# Fitting an antibody Fv to a DUF7673 protein

A tryptophan on one of the target's helices lay where the two antibody chains met in the starting model, touched by loops from both VH and VL. The target was a DUF7673 domain-containing protein from Gammaproteobacteria.

Target sequence: MATVTMDSTTRQALERLIAVALRDTGQSRRCADFLLAWHNAGENGGLDLTTLWGMDEELASACGVVFLWIASHRAYPEDLGYGDDLQRIWALWRSGE

Starting Fv: VH: QVQLQESGPGLVKPSETLSLTCTVSGFSDGLRSWHWVRQAPGKGLEWLGVIYASGTTKYNTPFTSRLTISVDTSKNQFSLKLSSVTAADTAVYYCARMDIFSEGHWGQGTLVTVSS VL: EIVLTQSPDFQSVTPKEKVTITCRASQSVIVLLHWYQQKPDQSPKLLIKHAKKLESGIPSRFSGSGSGTDFTLTINSLEAEDAATYYCQQMFQYPYTFGQGTKLEIK

Here is the predicted structure of the unmutated complex.
Amino acid sequence: MATVTMDSTTRQALERLIAVALRDTGQSRRCADFLLAWHNAGENGGLDLTTLWGMDEELASACGVVFLWIASHRAYPEDLGYGDDLQRIWALWRSGE
Amino acid sequence: QVQLQESGPGLVKPSETLSLTCTVSGFSDGLRSWHWVRQAPGKGLEWLGVIYASGTTKYNTPFTSRLTISVDTSKNQFSLKLSSVTAADTAVYYCARMDIFSEGHWGQGTLVTVSS
Amino acid sequence: EIVLTQSPDFQSVTPKEKVTITCRASQSVIVLLHWYQQKPDQSPKLLIKHAKKLESGIPSRFSGSGSGTDFTLTINSLEAEDAATYYCQQMFQYPYTFGQGTKLEIK
Repeated sequence: MATVTMDSTTRQALERLIAVALRDTGQSRRCADFLLAWHNAGENGGLDLTTLWGMDEELASACGVVFLWIASHRAYPEDLGYGDDLQRIWALWRSGE
Repeated sequence: QVQLQESGPGLVKPSETLSLTCTVSGFSDGLRSWHWVRQAPGKGLEWLGVIYASGTTKYNTPFTSRLTISVDTSKNQFSLKLSSVTAADTAVYYCARMDIFSEGHWGQGTLVTVSS
Repeated sequence: EIVLTQSPDFQSVTPKEKVTITCRASQSVIVLLHWYQQKPDQSPKLLIKHAKKLESGIPSRFSGSGSGTDFTLTINSLEAEDAATYYCQQMFQYPYTFGQGTKLEIK
């Protein structure tokens, strides 16, 4: 069986971004902006790249690690098993808009 | 417009494997998840699981040992296998699309009866 | 897993009346709750997604409200064709669960 795989370092970075996005801070919104643009830019809005300038260094680095992975793998977060997480992030950061 | 159609045997013997295929047509860009749901006669809806285009699956807890969902994106088909069936598995089986951004689309359903 | 409890299980209603169906979730699902209508021998039909967003082609007499744990489907001025079973569904976390259903019949 062939599934999309993600190395453990990148998966840890992704899971950290998800964990932060599920909170209610300005860092959380910035992590959500990154993840939701990947999930569905047409519905959620694209990512303003200068968003990274407002992120804590660790979180901005995690975005960079995940971004490079996305560049070489044609997959969405739900393909990696994070479908319900992304729906929750959407509900927190886009449903009221 | 997405359209879904279930196919497979309507009668399965106890202890054997129930096998169904869903064929998707009118595929729109961004079809990303395919679901199976069933409904026993006179009962409510029961979500079985989801498969994504990559082959990643999530199953409802009671079915994790018996259920396999697979996808063939080149044929726009996905399938369900449920092993070791009993009369309790008699139900109408639906395939469905449940993307949070798209319209809900359901197949017409196919009745599978588990009987000797 | 998240349990959805609908109320009432069954209701016999008169045309033109307002009908209210509730769905209570065992934990918050934010707004990730959807409403379906199912008529006998038919597939479920999505009416409302994300608690209150009416699907294309669904009559405006249907509306949804709520967030968190308590949700309501309302049918303003019931029509005979609305006799059906109604289900809520959450898509907040796997497994995606349905409520037990509410059957509406015409008096």

Nothing was measured experimentally; all structures and binding effects were computational predictions. Residues are numbered sequentially along each chain, and those without a VH or VL label belong to the target. Each variant was built on the current lead, initially the starting Fv, and its mutations were kept only if predicted binding improved.

## The VH loops and VL CDR3

The first variant was VH G55N/F101W. VH G55 had grazed M1, while VH F101, in CDR3, had rested against H39, N40, E43 and the tryptophan, W90. Compared with the starting Fv, the predicted outcome was a wash. The asparagine brushed T3 and the indole hydrogen-bonded to H39 and E78, but the pose shifted and VH R32 lost its contacts with H39 and Y76. Gains and losses may have cancelled.

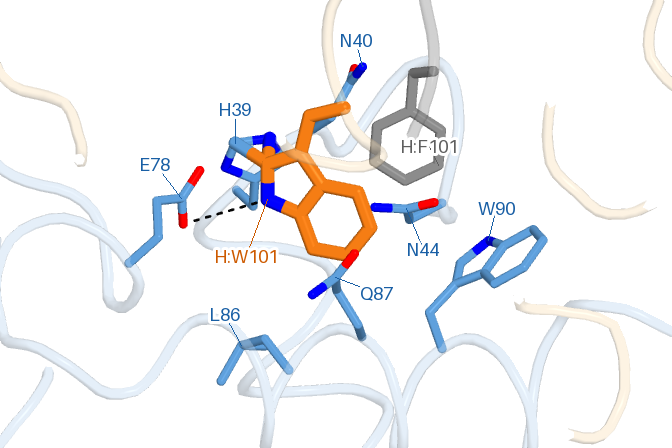
VH F101W near H39, E78 and W90, with the old side chain gray, the new one orange and target residues blue. Here and below, any dashes link polar atoms that lie close in one sampled model; the discussion ignores those that don't recur across predictions.

VH S54K/VL Q93S altered both chains. VH S54, in CDR2, had touched V4 and hydrogen-bonded to D79; VL Q93, in CDR3, had only skimmed D84 and R88. With these mutations the modelled interaction was greatly reinforced, and the variant became the current lead. The lysine reached the backbone of R74 while its own backbone bonded to T3 and D79, and VL S93 bonded to R88. Either set of hydrogen bonds could have contributed.

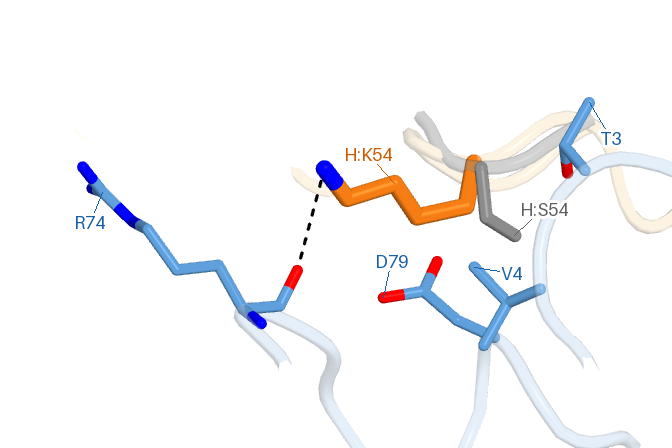
VH S54K with T3, V4, R74 and D79.

VH G30N/F101Y changed a CDR1 glycine that had no lasting target contact and the ring lying against H39, N40, E43, N44 and W90. This variant was predicted to bind better than the current lead, and replaced it. The tyrosine preserved the ring's contacts and added hydrogen bonds to H39 and N44, while VH N30 remained unengaged. A hydroxyl plausibly suited this polar patch, although its effect was not isolated.

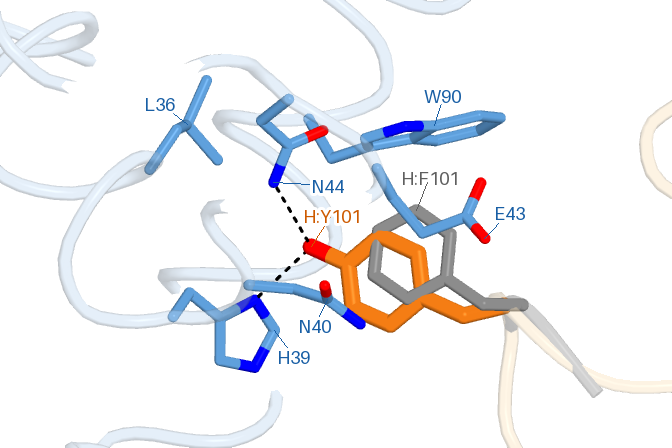
VH F101Y with H39, N40, E43, N44 and W90.

VH Y101T/VL S93H replaced that tyrosine and the serine bonded to R88. Against the current lead, the computed outcome was a large loss. The threonine bonded to N40 and touched E43 but no longer reached H39, N44 or W90. The histidine bonded to D84 and R88, so the missing aromatic ring seemed the likelier cause.

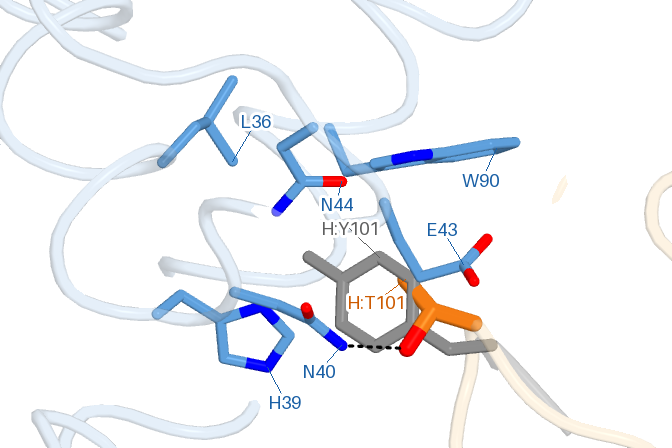
VH Y101T with H39, N40, E43 and W90.

## Around the acidic residues E78, D79 and D84

VH Y52G/VL Y96I exchanged a tyrosine lying against E78 and another hydrogen-bonded to D84 and Q87. These mutations severely undermined the predicted interaction. Neither replacement kept hold of the target, and the backbones of VH A53 and VH K54 lost their bonds to D79. The rings may have supported neighboring loop residues as well as making contacts themselves.

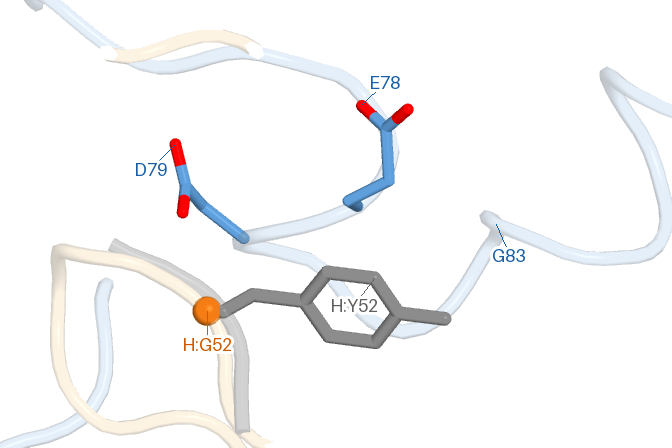
VH Y52G with E78, D79 and G83.

Next came VH R32K/K54S. The CDR1 arginine had formed a salt bridge with E78, bonded to the backbone of H39 and leaned on Y76; the lysine had engaged T3, V4, R74 and D79. Next to the current lead, the variant was expected to bind far worse. VH K32 made no persistent contact, and VH S54 held only D79. Positive charge alone apparently could not reproduce the contacts of arginine's broad guanidinium group, though either mutation could have been costly.

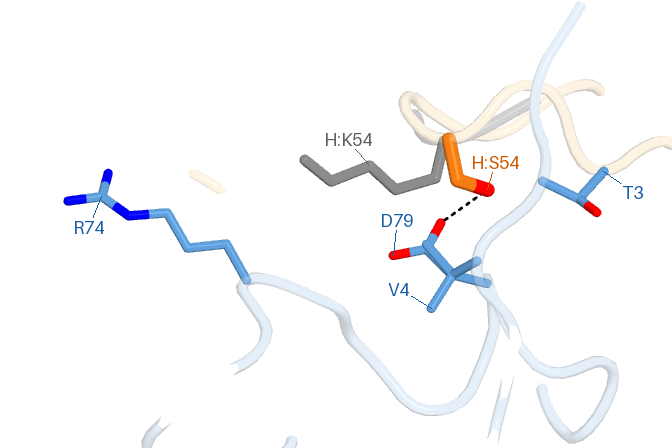
VH K54S with T3, V4, R74 and D79.

VH T56V/VL F92Y changed a threonine bonded to the backbone of D79 and a phenylalanine lying along R88. Relative to the current lead, the predicted result was a draw. The valine lost the hydrogen bond but still touched D79, and the tyrosine kept both the packing and the backbone bond to R88. The threonine hydroxyl therefore appeared dispensable.

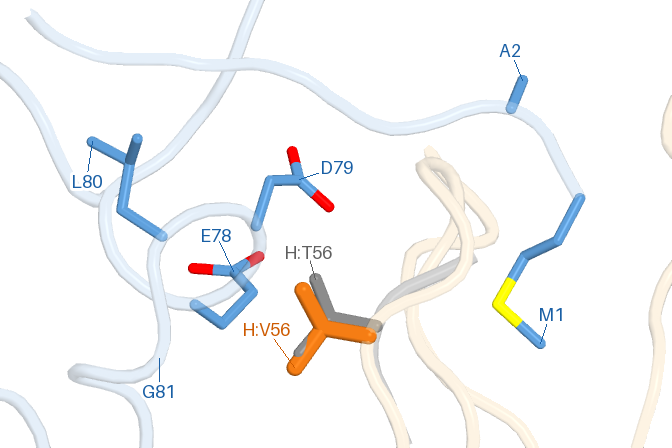
VH T56V with E78, D79, L80 and G81.

## The W90 helix and the N-terminal edge

In VH I100Q/VL V31Y, the original isoleucine had sat against Q87 and W90, and the valine had just reached A91 and S95. The pair weakened the modelled interaction. The glutamine retained Q87 but lost W90, the tyrosine merely brushed S95, and VL Y96 lost its bond to D84. Reduced nonpolar cover for W90 was a plausible explanation.

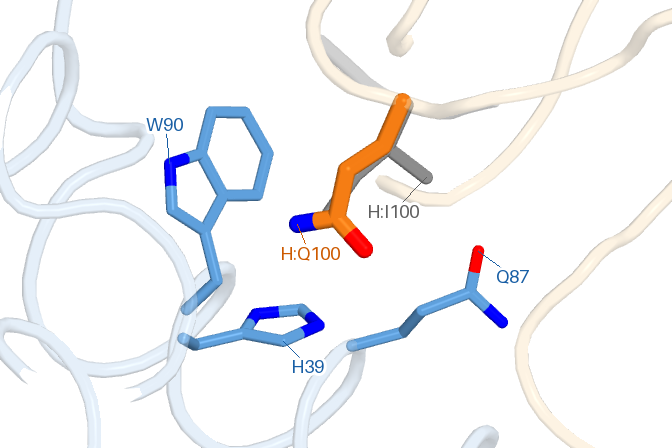
VH I100Q with H39, Q87 and W90.

VH G55R/Y101F altered a glycine grazing M1 and A2 and the tyrosine bonded to H39 and N44. The variant was predicted to bind worse than the current lead. The phenylalanine preserved the packing without those hydrogen bonds, and the arginine only skimmed the target's N terminus. This again suggested a useful hydroxyl, although replacing the glycine may also have mattered.

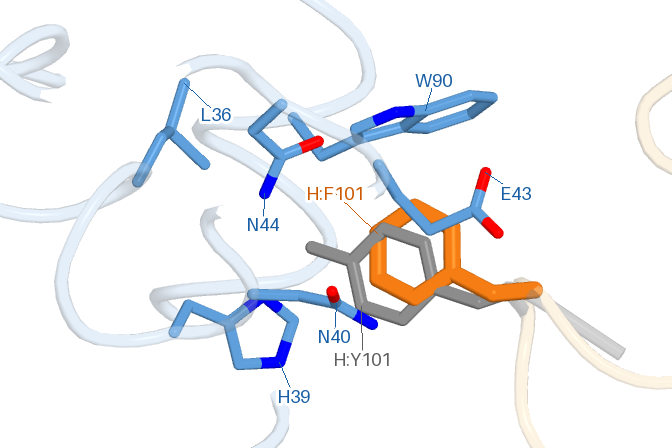
VH Y101F with H39, N44 and W90.

VH R32E/K54R changed the arginine paired with E78 and the lysine spanning T3, V4, R74 and D79. With the current lead as reference, the computed outcome was a loss. VH R54 kept most of the lysine's contacts, apart from T3, whereas VH E32 disengaged, probably unsuited to the like-charged E78. New contacts from VH L31 to H39 and Y76 may have cushioned the effect.

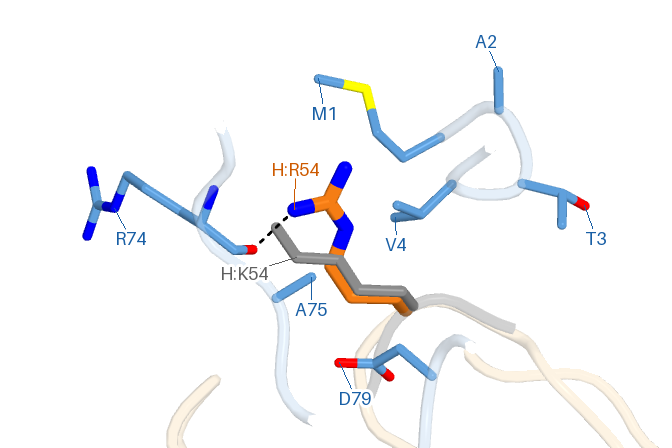
VH K54R with T3, V4, R74 and D79.

VH T57G/VL L32D replaced a threonine with no regular target partner and a CDR1 leucine nestled among Q87, R88, W90 and A91. The mutations badly undermined predicted binding. The complex could not be modelled reliably, so no new contacts were available to explain the result. Burying a carboxylate beside W90 was one possible cost, and a looser VH CDR2 another.

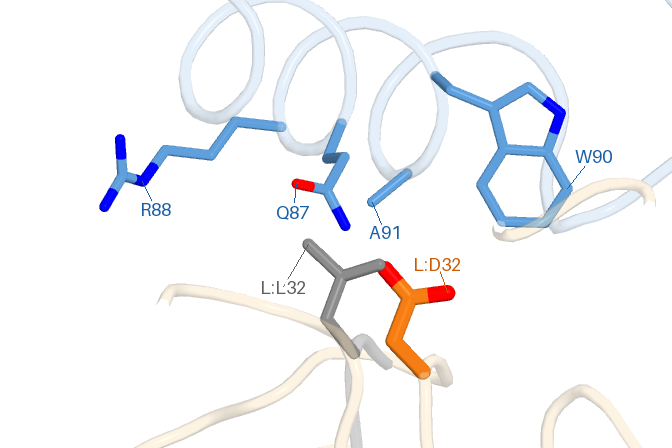
VL L32D with Q87, R88, W90 and A91.

## The loops facing D79 and R88

VH K54R/VL Y94F changed the lysine bonded to T3, R74 and D79 and a tyrosine that met D84 through packing and a backbone bond. The variant was predicted to bind about as well as the current lead. The arginine again kept V4, R74 and D79, and the phenylalanine still touched D84, without the bond. Another long, basic side chain thus seemed acceptable, which pointed to VH R32E as the cause of the earlier loss with VH R32E/K54R.

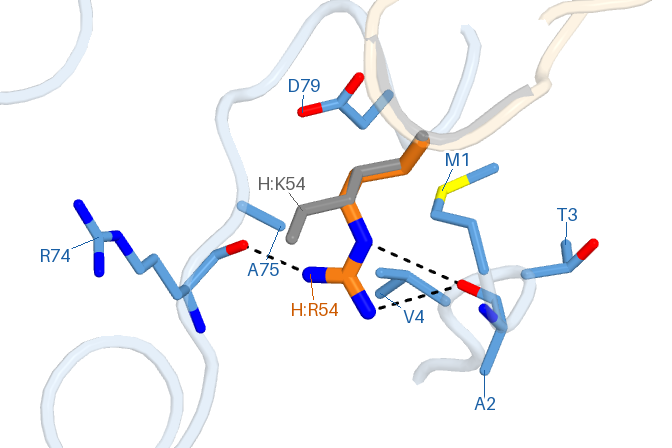
VH K54R beside V4, R74 and D79.

VH Y101L/VL F92P replaced the ring between H39 and W90 and the residue whose backbone bonded to R88. Set against the current lead, the predicted outcome was a heavy loss. The leucine kept much of the packing but made no hydrogen bonds. The proline hardly engaged the helix, and VL Y96 lost its bond to Q87. Proline's constrained backbone may have distorted VL CDR3, compounding the change in VH.

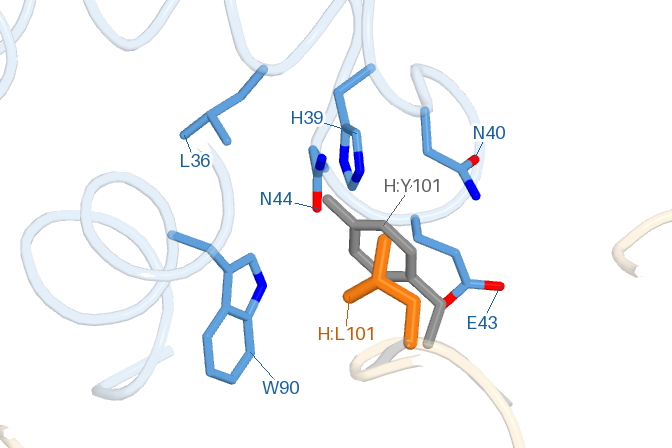
VH Y101L with H39, N40, E43, N44 and W90.

VH R32H/K54E revisited the arginine at E78 and the lysine beside D79. Owing to these mutations, the computed interaction was sharply weakened. The histidine found no stable partner, while the glutamate touched Y76 and placed its negative charge near D79. Repulsion there probably added to the cost of the missing salt bridge.

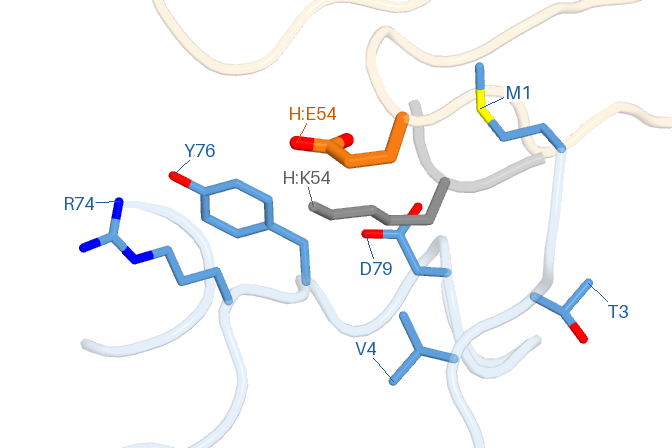
VH K54E with R74, Y76 and D79.

VH A53L/VL F92Y changed an alanine whose backbone bonded to D79 and the phenylalanine alongside R88. The variant and the current lead were expected to bind about equally well. Both positions kept their contacts, and the leucine also reached Y76. Their hydrogen bonds came from the backbone, which may explain why these side chains were accommodated.

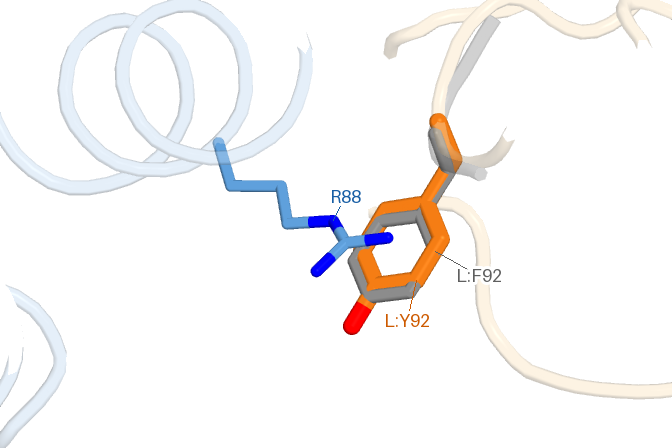
VL F92Y with R88.

## Across the site, from the N terminus to W90

VH A53N/G55W altered that same alanine and the glycine near M1 and A2. Compared with the current lead, the modelled outcome was a loss. The tryptophan settled against A2, but the asparagine lacked the backbone bond to D79. The pair may have disturbed the CDR2 turn, although glycine was apparently not essential, since VH G55N had appeared in a neutral variant.

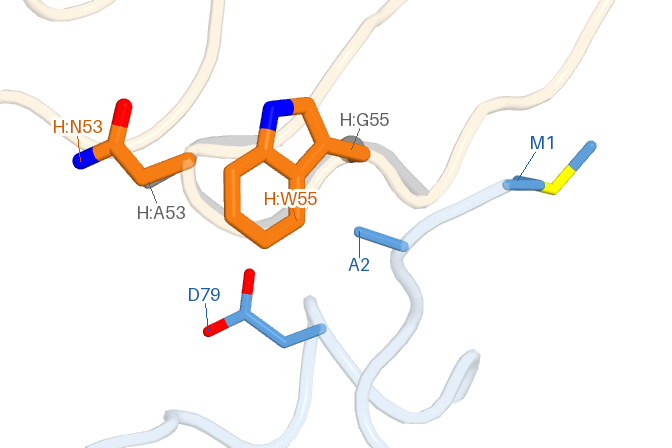
VH A53N/G55W with M1, A2 and D79.

VH I100S/VL L32V changed side chains that had both lain against Q87 and W90, the leucine also meeting R88 and A91. The predicted interaction was greatly undermined. The serine bonded to Q87, the valine scarcely reached the helix, and neither touched W90. VL CDR3 also lost bonds to D84 and R88, suggesting that the larger nonpolar residues had helped seat the helix.

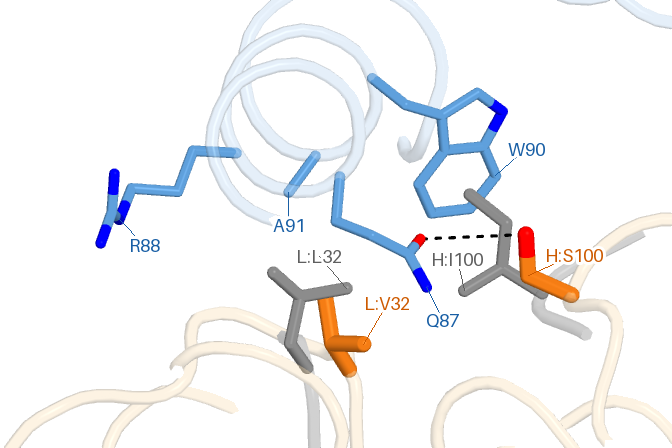
VH I100S/VL L32V with Q87, R88, W90 and A91.

VH K54S/Y101F restored the starting residues in place of the lysine reaching R74 and the tyrosine bonded to H39 and N44. Next to the current lead, this variant was predicted to bind far worse. The serine engaged only D79, and the phenylalanine packed without hydrogen bonding. The drop exceeded that of VH G55R/Y101F, suggesting that the long residue at VH 54 mattered in its own right.

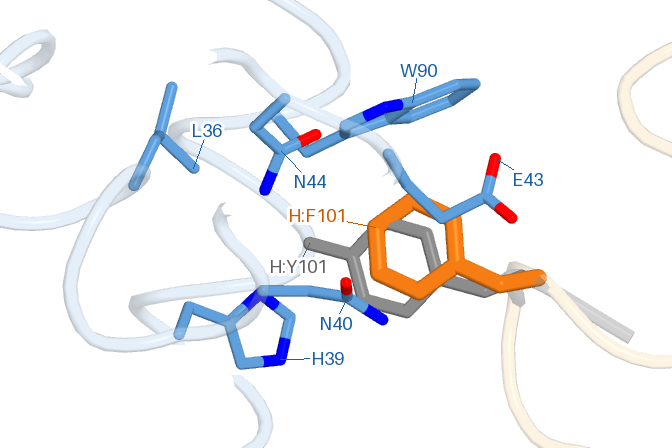
VH Y101F beside H39, N40, E43, N44 and W90.

## The interface as a whole

The best design carried VH G30N/S54K/F101Y and VL Q93S. Its interface was modelled with confidence, and its predicted binding was far better than that of the starting Fv.

Final Fv: VH: QVQLQESGPGLVKPSETLSLTCTVSGFSDNLRSWHWVRQAPGKGLEWLGVIYAKGTTKYNTPFTSRLTISVDTSKNQFSLKLSSVTAADTAVYYCARMDIYSEGHWGQGTLVTVSS VL: EIVLTQSPDFQSVTPKEKVTITCRASQSVIVLLHWYQQKPDQSPKLLIKHAKKLESGIPSRFSGSGSGTDFTLTINSLEAEDAATYYCQQMFSYPYTFGQGTKLEIK

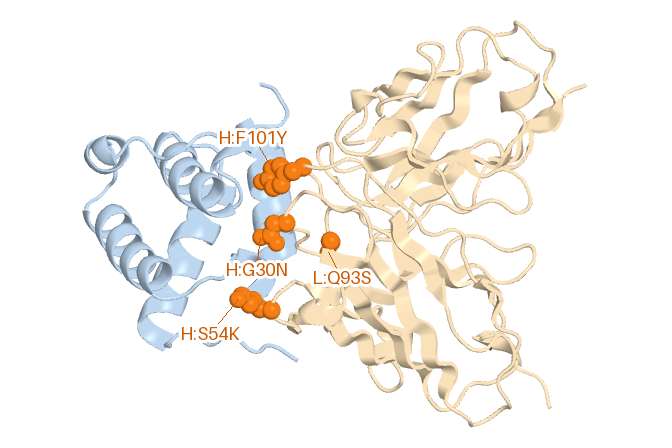
The final complex, with the target pale blue, the binder pale orange and side chains that differ from the start as orange spheres.

Because mutations came in pairs, the preferences of single positions remained inferences. Around W90, the predictions favored sizeable nonpolar side chains, VH I100 and VL L32, together with VH Y101, whose ring supplied packing and whose hydroxyl could bond to H39 and N44. Around E78 and D79, they favored arginine at VH 32, tyrosine at VH 52 and a long, basic residue at VH 54. Along D84, Q87 and R88, they favored an aromatic residue at VL 92, with VL S93 and VL Y96 as hydrogen-bonding partners.

Conservative changes at VH 56, VL 92 and VL 94 were tolerated without predicted benefit. The choices to avoid were those found in variants with weaker computed binding: small or polar replacements for the aliphatic residues over W90, a nonaromatic residue at VH 101, acids at VH 32 or VH 54, bulky residues at VH 55, proline at VL 92, and joint removal of the tyrosines at VH 52 and VL 96.